The target is an acylphosphatase from Rhodospirillales.

Target sequence: MKATHLIITGRVQGVGFRDWLAGEAHRLGLAGWVRNIGHDQVEALIAGETSAVEECLRTCRRGPPLASVKSITDANAQPPAEAGFHKLASRPHA

Starting nanobody, numbered sequentially along the chain: AVQLQASGGGFVQPGGSLRLSCAASGFFFSLKAMGWFRQAPGKEREFVSAIDSIEGRTYYADSVKGRFTISRDNSKNTVYLQMNSLRAEDTATYYCARPRYLLDPPSPNPSSYDVWGQGTQVTVSS

Here is the predicted structure of the unmutated complex.
């Protein structure tokens, strides 16, 4: 089980990013969560098989078609407490 | 734990060659650009070379262009620096480093890197 915390910055809100990531997580068998932060960030935790997490990170560099990803911070993280992949409520910028 | 381990330094005469290696662990190496920096006694750490993760593009400080070659082997989680035509001014401790962000183009600014290897000493003397 590999878990990775992500902050994805750019034109990533209002472009279907969270729904797209949830679809990727389902396709790859990943657990975790995703939420909007502020006006230009998406925060996520993705967890599962190492190769699946790596592939998810690779596709996040592009995101969904309308997204324009400027930067991604990735960090090792603890696995999520809950099974499945969840969309969480938005939160204010850091 | 995220770790970088540089090796391959040594003593060499001017005009000689050395190959440095930097083994990486604890992160998705294939998704990260990697850089080499060096620091001589009494000087600031300076950029030497970098290689990105997307197309494998290479970048070099002007002082080493044509003499040094950076490469990577993603199957071994290792980045290399082939140093040819070494000069006395290349004497330094060489460090490998990992950029903070996945998408950052390689940067000559050391503050853009969040993980640093242990240095390996390169000494070029006649």
């Amino acid at each position: 089980m590999k878990a990775t915390h992500l902050i994805i910055t750019g034109r990533v809100q209002g472009v279907g990013f969270r729904d797209w990531l949830a679809g990727e997580a389902h396709r790859l068998g990943l657990a975790g969560w995703v939420r909007n932060i502020g006006h230009d960030q998406v925060e996520a935790l993705i967890a599962g098989e190492t190769s699946a997490v790596e592939e998810c990170l690779r596709t996040c560099r592009r995101g969904p078609p309308l997204a324009s990803v400027k930067s991604i911070t990735d960090a090792n993280a603890q696995p999520p407490a809950e099974a499945g992949f969840h969309k969480l409520a938005s939160r204010p910028h850091a | 734990a995220v770790q970088l381990q540089a090796s391959g330094g040594g003593f060499v005469q001017p005009g000689g060659s050395l190959r440095l290696s930097c083994a990486a662990s604890g992160f998705f190496f294939s998704l990260k650009a990697m850089g080499w920096f060096r620091q001589a006694p009494g000087k600031e750490r300076e950029f030497v070379s970098a290689i990105d993760s997307i197309e494998g593009r290479t970048y070099y400080a002007d002082s080493v262009k044509g003499r040094f070659t950076i490469s990577r082997d993603n199957s071994k989680n290792t980045v290399y620096l082939q140093m040819n035509s070494l000069r006395a001014e290349d004497t330094a401790t060489y460090y490998c480093a990992r950029p903070r962000y996945l998408l950052d183009p390689p940067s000559p600014n050391p503050s853009s890197y969040d993980v640093w290897g242990q240095g390996t000493q390169v000494t070029v003397s006649s």

All structures and outcomes here are computed predictions, and none has been tested experimentally.

## Mutant 1: F28P+L102I+L103F

Binder F28 rests against target K2, T50, V53, E54 and L57. Binder L102 touches target I72 and D74 and makes a backbone-to-backbone hydrogen bond with I72, while its neighbour L103 meets target R61, V69 and S71.

As long as all three mutations are included, the binder is predicted to underperform the starting design. No reliable bound pose emerges, so the loss can't be traced to any one of them.

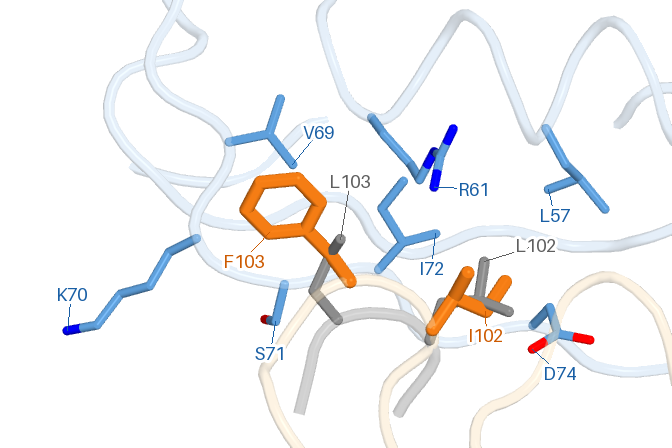
L103F and L102I near target L57, R61, I72 and D74, with old side chains gray, new ones orange and target residues blue. Each close-up shows one of several predicted models, with close polar atoms joined by dashes; the description keeps to bonds found in a majority of the models.

## Mutant 2: L31G

Binder L31, in CDR1, lies against L57 and R58 on a target helix. Once L31G is adopted, the binder is expected to bind more loosely. Its placement becomes uncertain, probably because glycine removes hydrophobic packing and makes the loop more flexible.

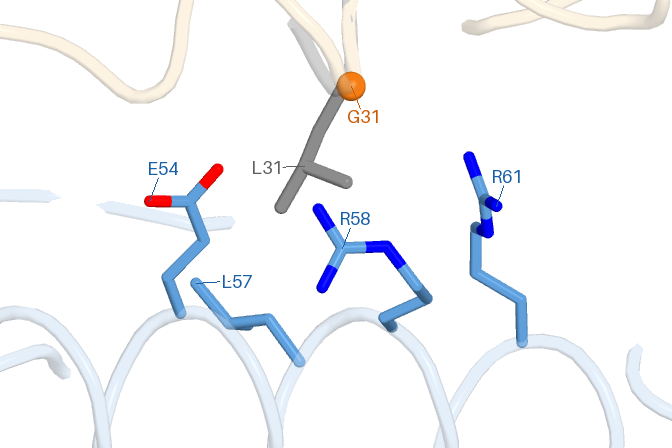
L31G laid onto the earlier pose, near target E54, L57, R58 and R61.

## Mutant 3: L31G+Y101L+L103Y

L31G now comes with mutations at binder Y101, which touches target T73, and binder L103, beside target R61, V69 and S71. Swapping these in leaves a weaker predicted binder, again without a dependable pose. L31G could account for that, so we learn little about the other two.

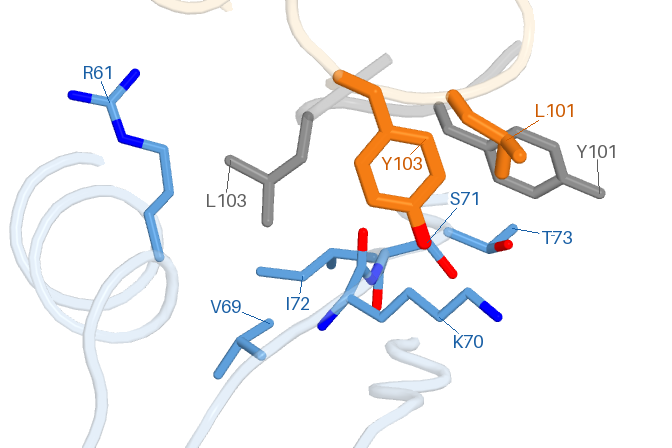
L103Y and Y101L laid onto the earlier pose, near target R61, V69, S71 and T73.

## Mutant 4: L31D+Y101W+L102H

These binder positions cover target L57 and R58, T73, and I72 and D74, respectively. With this set included, the binder is predicted to trail the starting design, which remains the current lead. The pose is unresolved, but trading two leucines for polar residues plausibly costs hydrophobic packing.

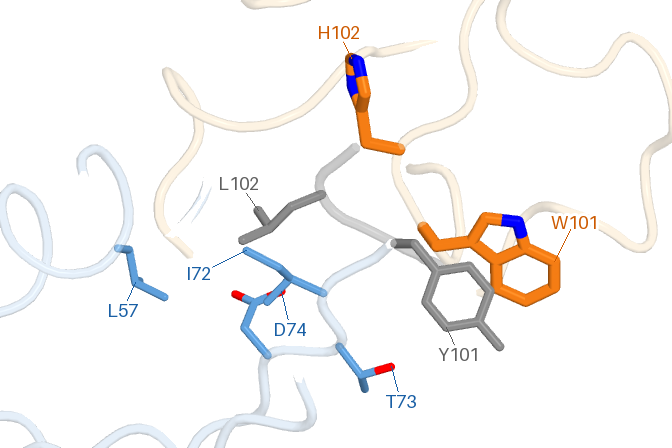
Y101W and L102H laid onto the earlier pose, near target L57, I72, T73 and D74.

## Mutant 5: L103F

Here only binder L103 changes, the CDR3 residue against target R61, V69 and S71. Once L103F is adopted, the binder is predicted to bind far more tightly, and this becomes the current lead.

F103 contacts target L57, R58, R61 and I72, so the larger, flat ring seems to fill the space between helix and strand better than leucine. Elsewhere, binder S30 gains a hydrogen bond to target R58, binder I54 reaches target R61, and binder L102 reaches target L57. Mutant 1's trouble therefore probably lies with F28P, L102I or both.

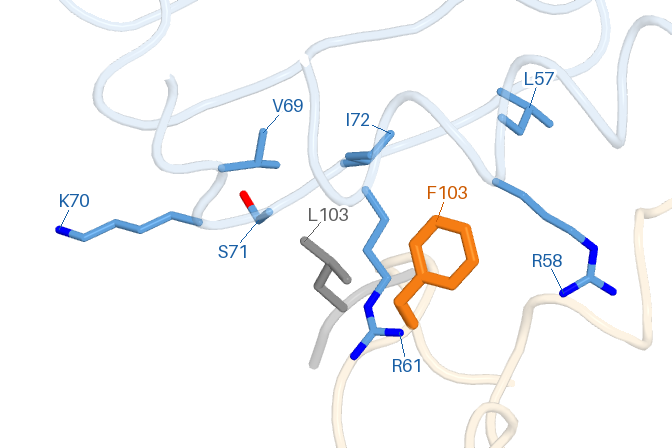
L103F among target L57, R58, R61, V69, S71 and I72.

## Mutant 6: K32Y

Binder K32 forms a salt bridge with target D74. Swapping in K32Y gives a stronger predicted binder and a new current lead.

Y32 hydrogen-bonds to the same aspartate, while binder L102 loses touch with target L57. A neutral donor can apparently serve D74, though these contacts don't explain the gain.

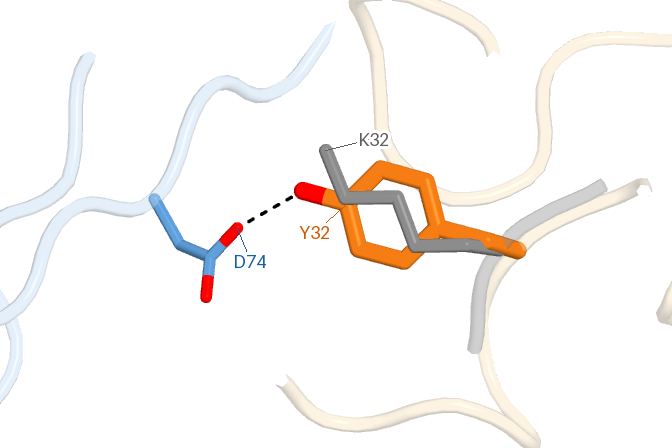
K32Y beside target D74.

## Mutant 7: Y101N

Binder Y101 lies over S71 and T73 on a target strand. As long as Y101N is included, predicted binding tracks the current lead closely, and the mutation isn't kept.

N101 hydrogen-bonds to target T73, and binder L102 regains target L57. Together these may offset the lost ring.

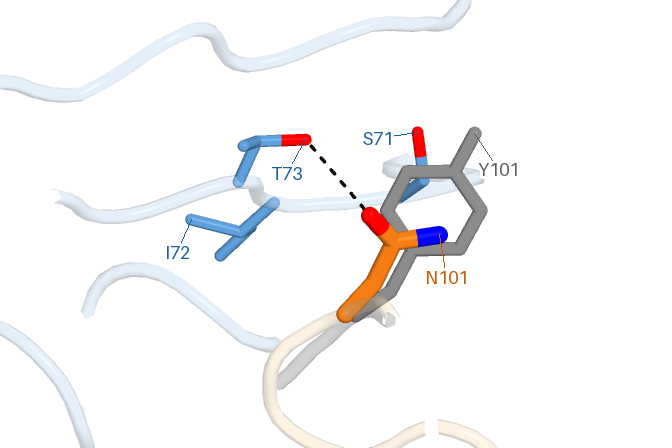
Y101N beside target S71, I72 and T73.

## Mutant 8: G26L

The backbone of binder G26 hydrogen-bonds to target N76. Once G26L is adopted, modelled binding is far looser.

L26 finds no lasting contact. Binder F27 settles against target K2 and N76, but binder S30 loses its hydrogen bonds to target E54 and R58, and binder L31 comes off E54. Glycine likely permits a backbone shape that positions the rest of CDR1.

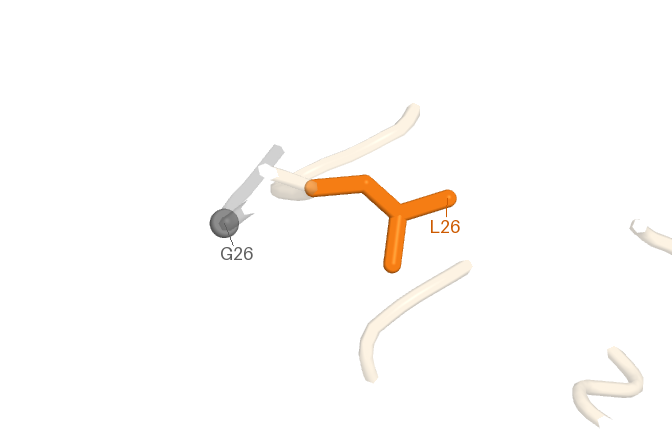
G26L, with no target residue close enough to draw.

## Mutant 9: F103W

In the current lead, F103 sits against target L57, R61 and I72. Swapping in F103W is expected to leave a far weaker binder. No trustworthy pose is found, which suggests that the indole is too bulky for this space.

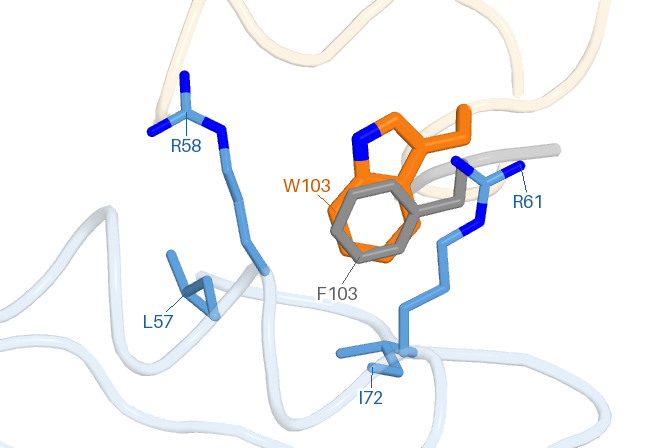
F103W near target L57, R58, R61 and I72.

## Mutant 10: Y101S

Serine replaces the binder tyrosine that covers target S71 and T73. With Y101S included, the binder is predicted to underperform the current lead.

S101 touches target S71 and hydrogen-bonds to the I72 backbone, but gives up T73, which both tyrosine and asparagine engage. That may matter, as may a shift in CDR1: it gains hydrogen bonds to target D74, while binder F28 leaves target V53 and binder S30 loses its bond to target E54.

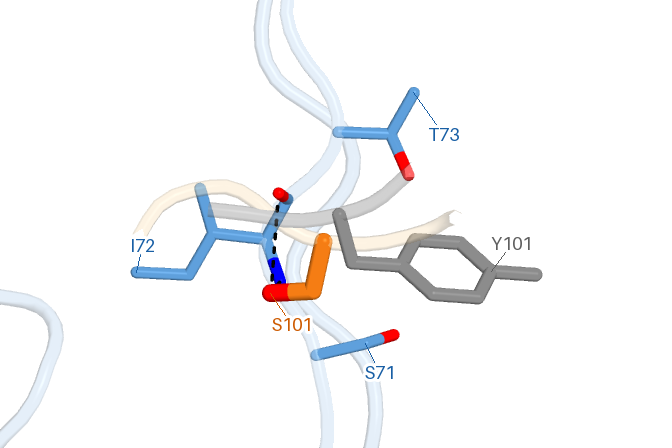
Y101S beside target S71, I72 and T73.

## Mutant 11: F103Y

This adds a hydroxyl to the binder ring lodged among target L57, R61 and I72. Once F103Y is adopted, the binder is predicted to hold the target far more loosely.

Y103 keeps only R61. The hydroxyl probably lacks room or a polar partner here, which would push the ring out.

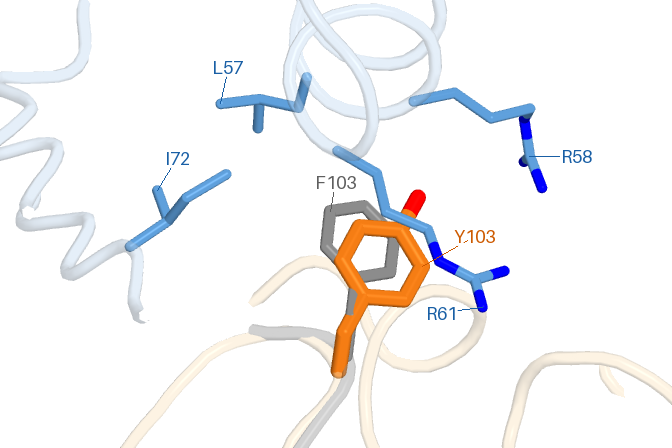
F103Y near target L57, R58, R61 and I72.

## Mutant 12: A33S

Binder A33 has no persistent contact with the target. Swapping in A33S leaves an about equally good predicted binder, so the current lead stays. Serine makes no lasting contact either, which likely explains why it matters so little.

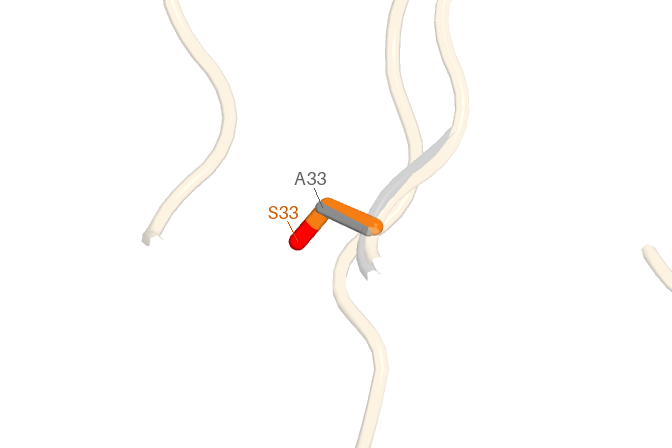
A33S, with no target residue near enough to show.

## Mutant 13: F28D+L102V+F103W

Binder F28 touches target K2, V53, E54 and L57, while binder L102 and F103 together cover target L57, R61, I72 and D74. As long as these mutations are included, predicted binding falls far below the current lead.

The binder can't be placed with confidence. F103W does that by itself, so the costs of F28D and L102V remain unknown.

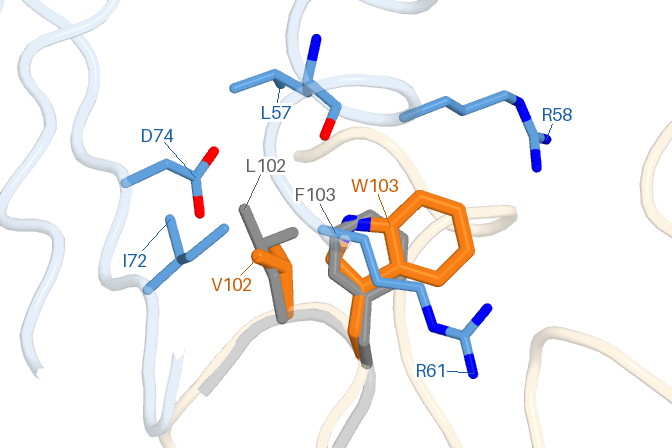
F103W and L102V laid onto the earlier pose, near target L57, R58, R61, I72 and D74.

## Mutant 14: Y32K+P99E+Y101N

Binder Y32 hydrogen-bonds to target D74, binder P99 makes no stable contact, and binder Y101 rests on target S71 and T73. Once this mutant is adopted, the binder is predicted to bind more tightly, and all three mutations carry into the current lead.

K32 restores the salt bridge to D74. N101 touches target I72 and hydrogen-bonds to T73, and binder L102 regains target L57. E99 has no steady partner on the target.

The contacts don't fully explain this, since Y101N alone is neutral and Y32K reverses an earlier gain. Replacing the proline might let CDR3 settle differently, but no mutant isolates P99E.

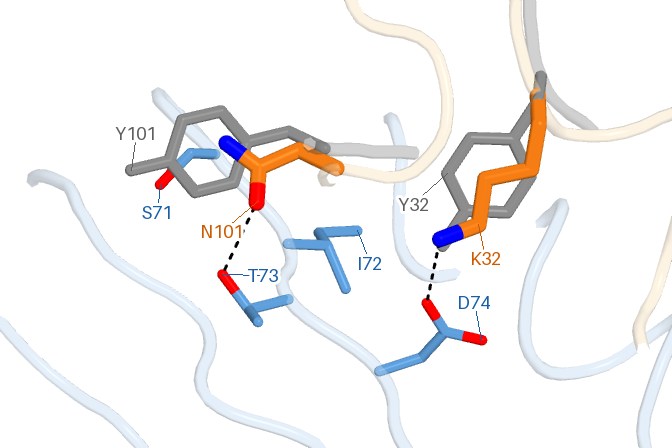
Y101N and Y32K near target S71, I72, T73 and D74.

## Mutant 15: G26F+I54L+N101S

Binder G26 hydrogen-bonds to target N76, binder I54 leans on target R61, and binder N101 engages target I72 and T73. Swapping in this set leaves a far weaker predicted binder.

F26 loses N76, and binder F27 moves onto target K2 and T50. L54 keeps R61, while S101 bonds only to the I72 backbone. This echoes both G26L and Y101S, so positions 26 and 101 may each contribute.

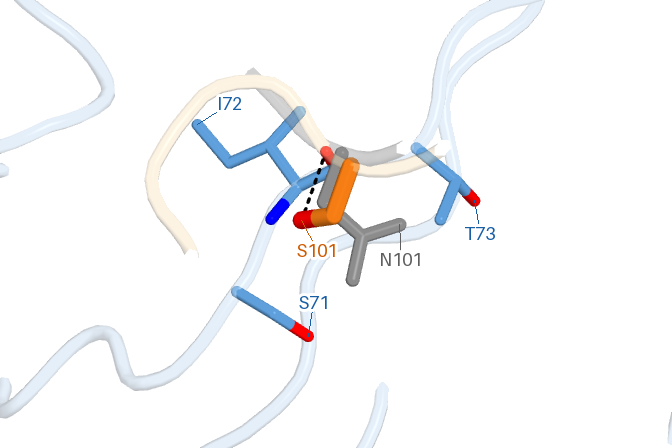
N101S beside target S71, I72 and T73.

## Mutant 16: F28N+S30P+I54L

Binder F28 covers target K2, V53, E54 and L57, binder S30 hydrogen-bonds to target E54 and R58, and binder I54 meets target R61. With these mutations included, the binder is predicted to fall far short of the current lead.

N28 hydrogen-bonds to target K2 and D74, but P30 only grazes target E54, and binder L54 just brushes target R58. Binder L31 and F103 also lose target E54 and I72, respectively. The new polar bonds seemingly can't replace the lost hold on the helix.

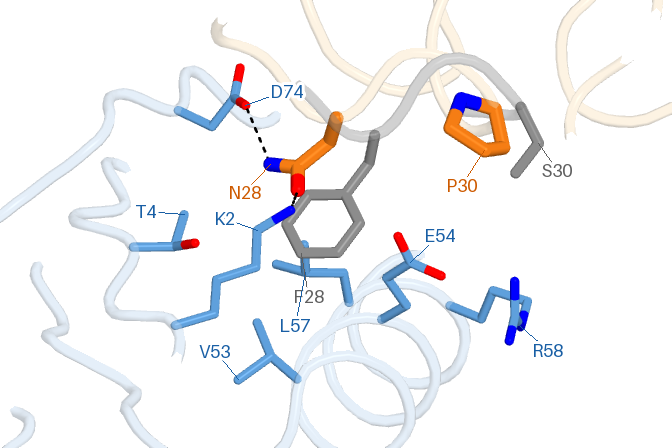
F28N and S30P near target K2, V53, E54, L57, R58 and D74.

## Mutant 17: L102G

Binder L102 nestles against target L57, I72 and D74 and pairs its backbone with that of I72. Once L102G is adopted, computed binding is far looser, with no convincing pose. Glycine could still make the backbone bond, so the side chain probably supplies important packing and holds the backbone in place.

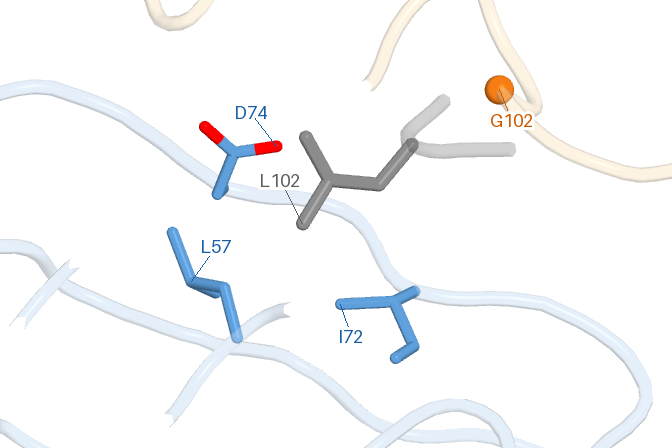
L102G near target L57, I72 and D74.

## Mutant 18: G56D

Binder G56, in CDR2, makes no sustained contact with the target. Swapping in G56D leaves predicted binding about the same, and it isn't kept. D56 doesn't engage the target either, so its charge presumably sits outside the interface.

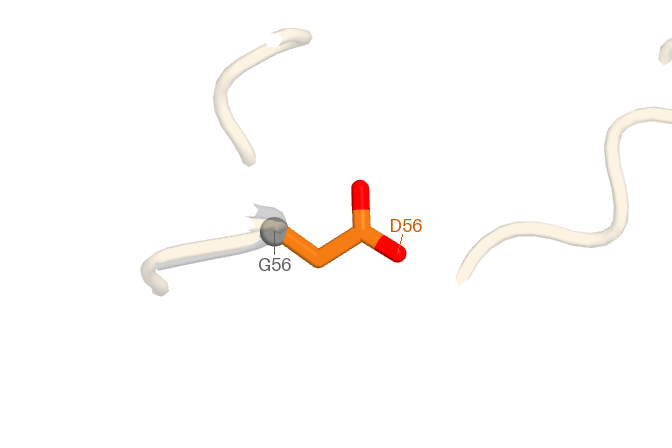
G56D, with no target residue within drawing range.

## What this target wants from a binder

The best design is mutant 14, which is P99E+Y101N+L103F relative to the start. It is predicted to bind far better than the starting nanobody, with a confidently modelled interface.

Final sequence: AVQLQASGGGFVQPGGSLRLSCAASGFFFSLKAMGWFRQAPGKEREFVSAIDSIEGRTYYADSVKGRFTISRDNSKNTVYLQMNSLRAEDTATYYCARERNLFDPPSPNPSSYDVWGQGTQVTVSS

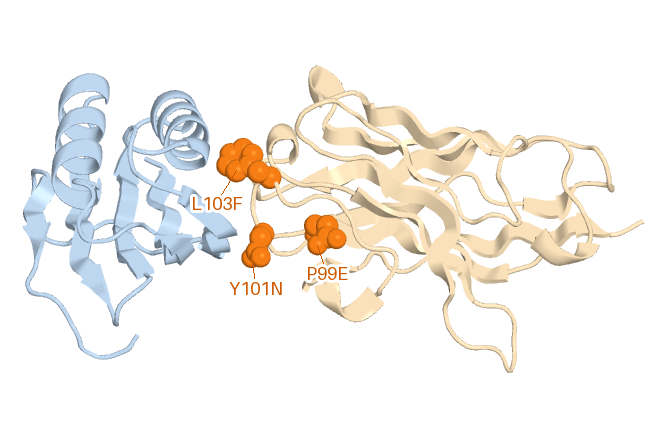
The final complex, with the target pale blue, the binder pale orange and side chains that differ from the start as orange spheres.

The predictions favor a hydrophobic CDR3 pair spanning the target's helix and strand around L57 and I72. Binder position 103 does best with phenylalanine, well ahead of leucine, tyrosine or tryptophan, and L102 adds packing alongside its backbone bond. At binder position 101, asparagine and tyrosine reach target T73, while serine misses it and fares worse.

In CDR1, they favor glycine at 26, leucine at 31, and lysine or tyrosine at 32 to partner target D74. The binder's F28 ring, S30 hydroxyl and aliphatic I54 also engage the helix and look worth keeping, though they are only ever mutated in combinations.

The predictions argue against bulk at binder position 26, glycine at 31 or 102, and a larger or more polar ring at 103. Away from the contacts, A33S and G56D make little predicted difference.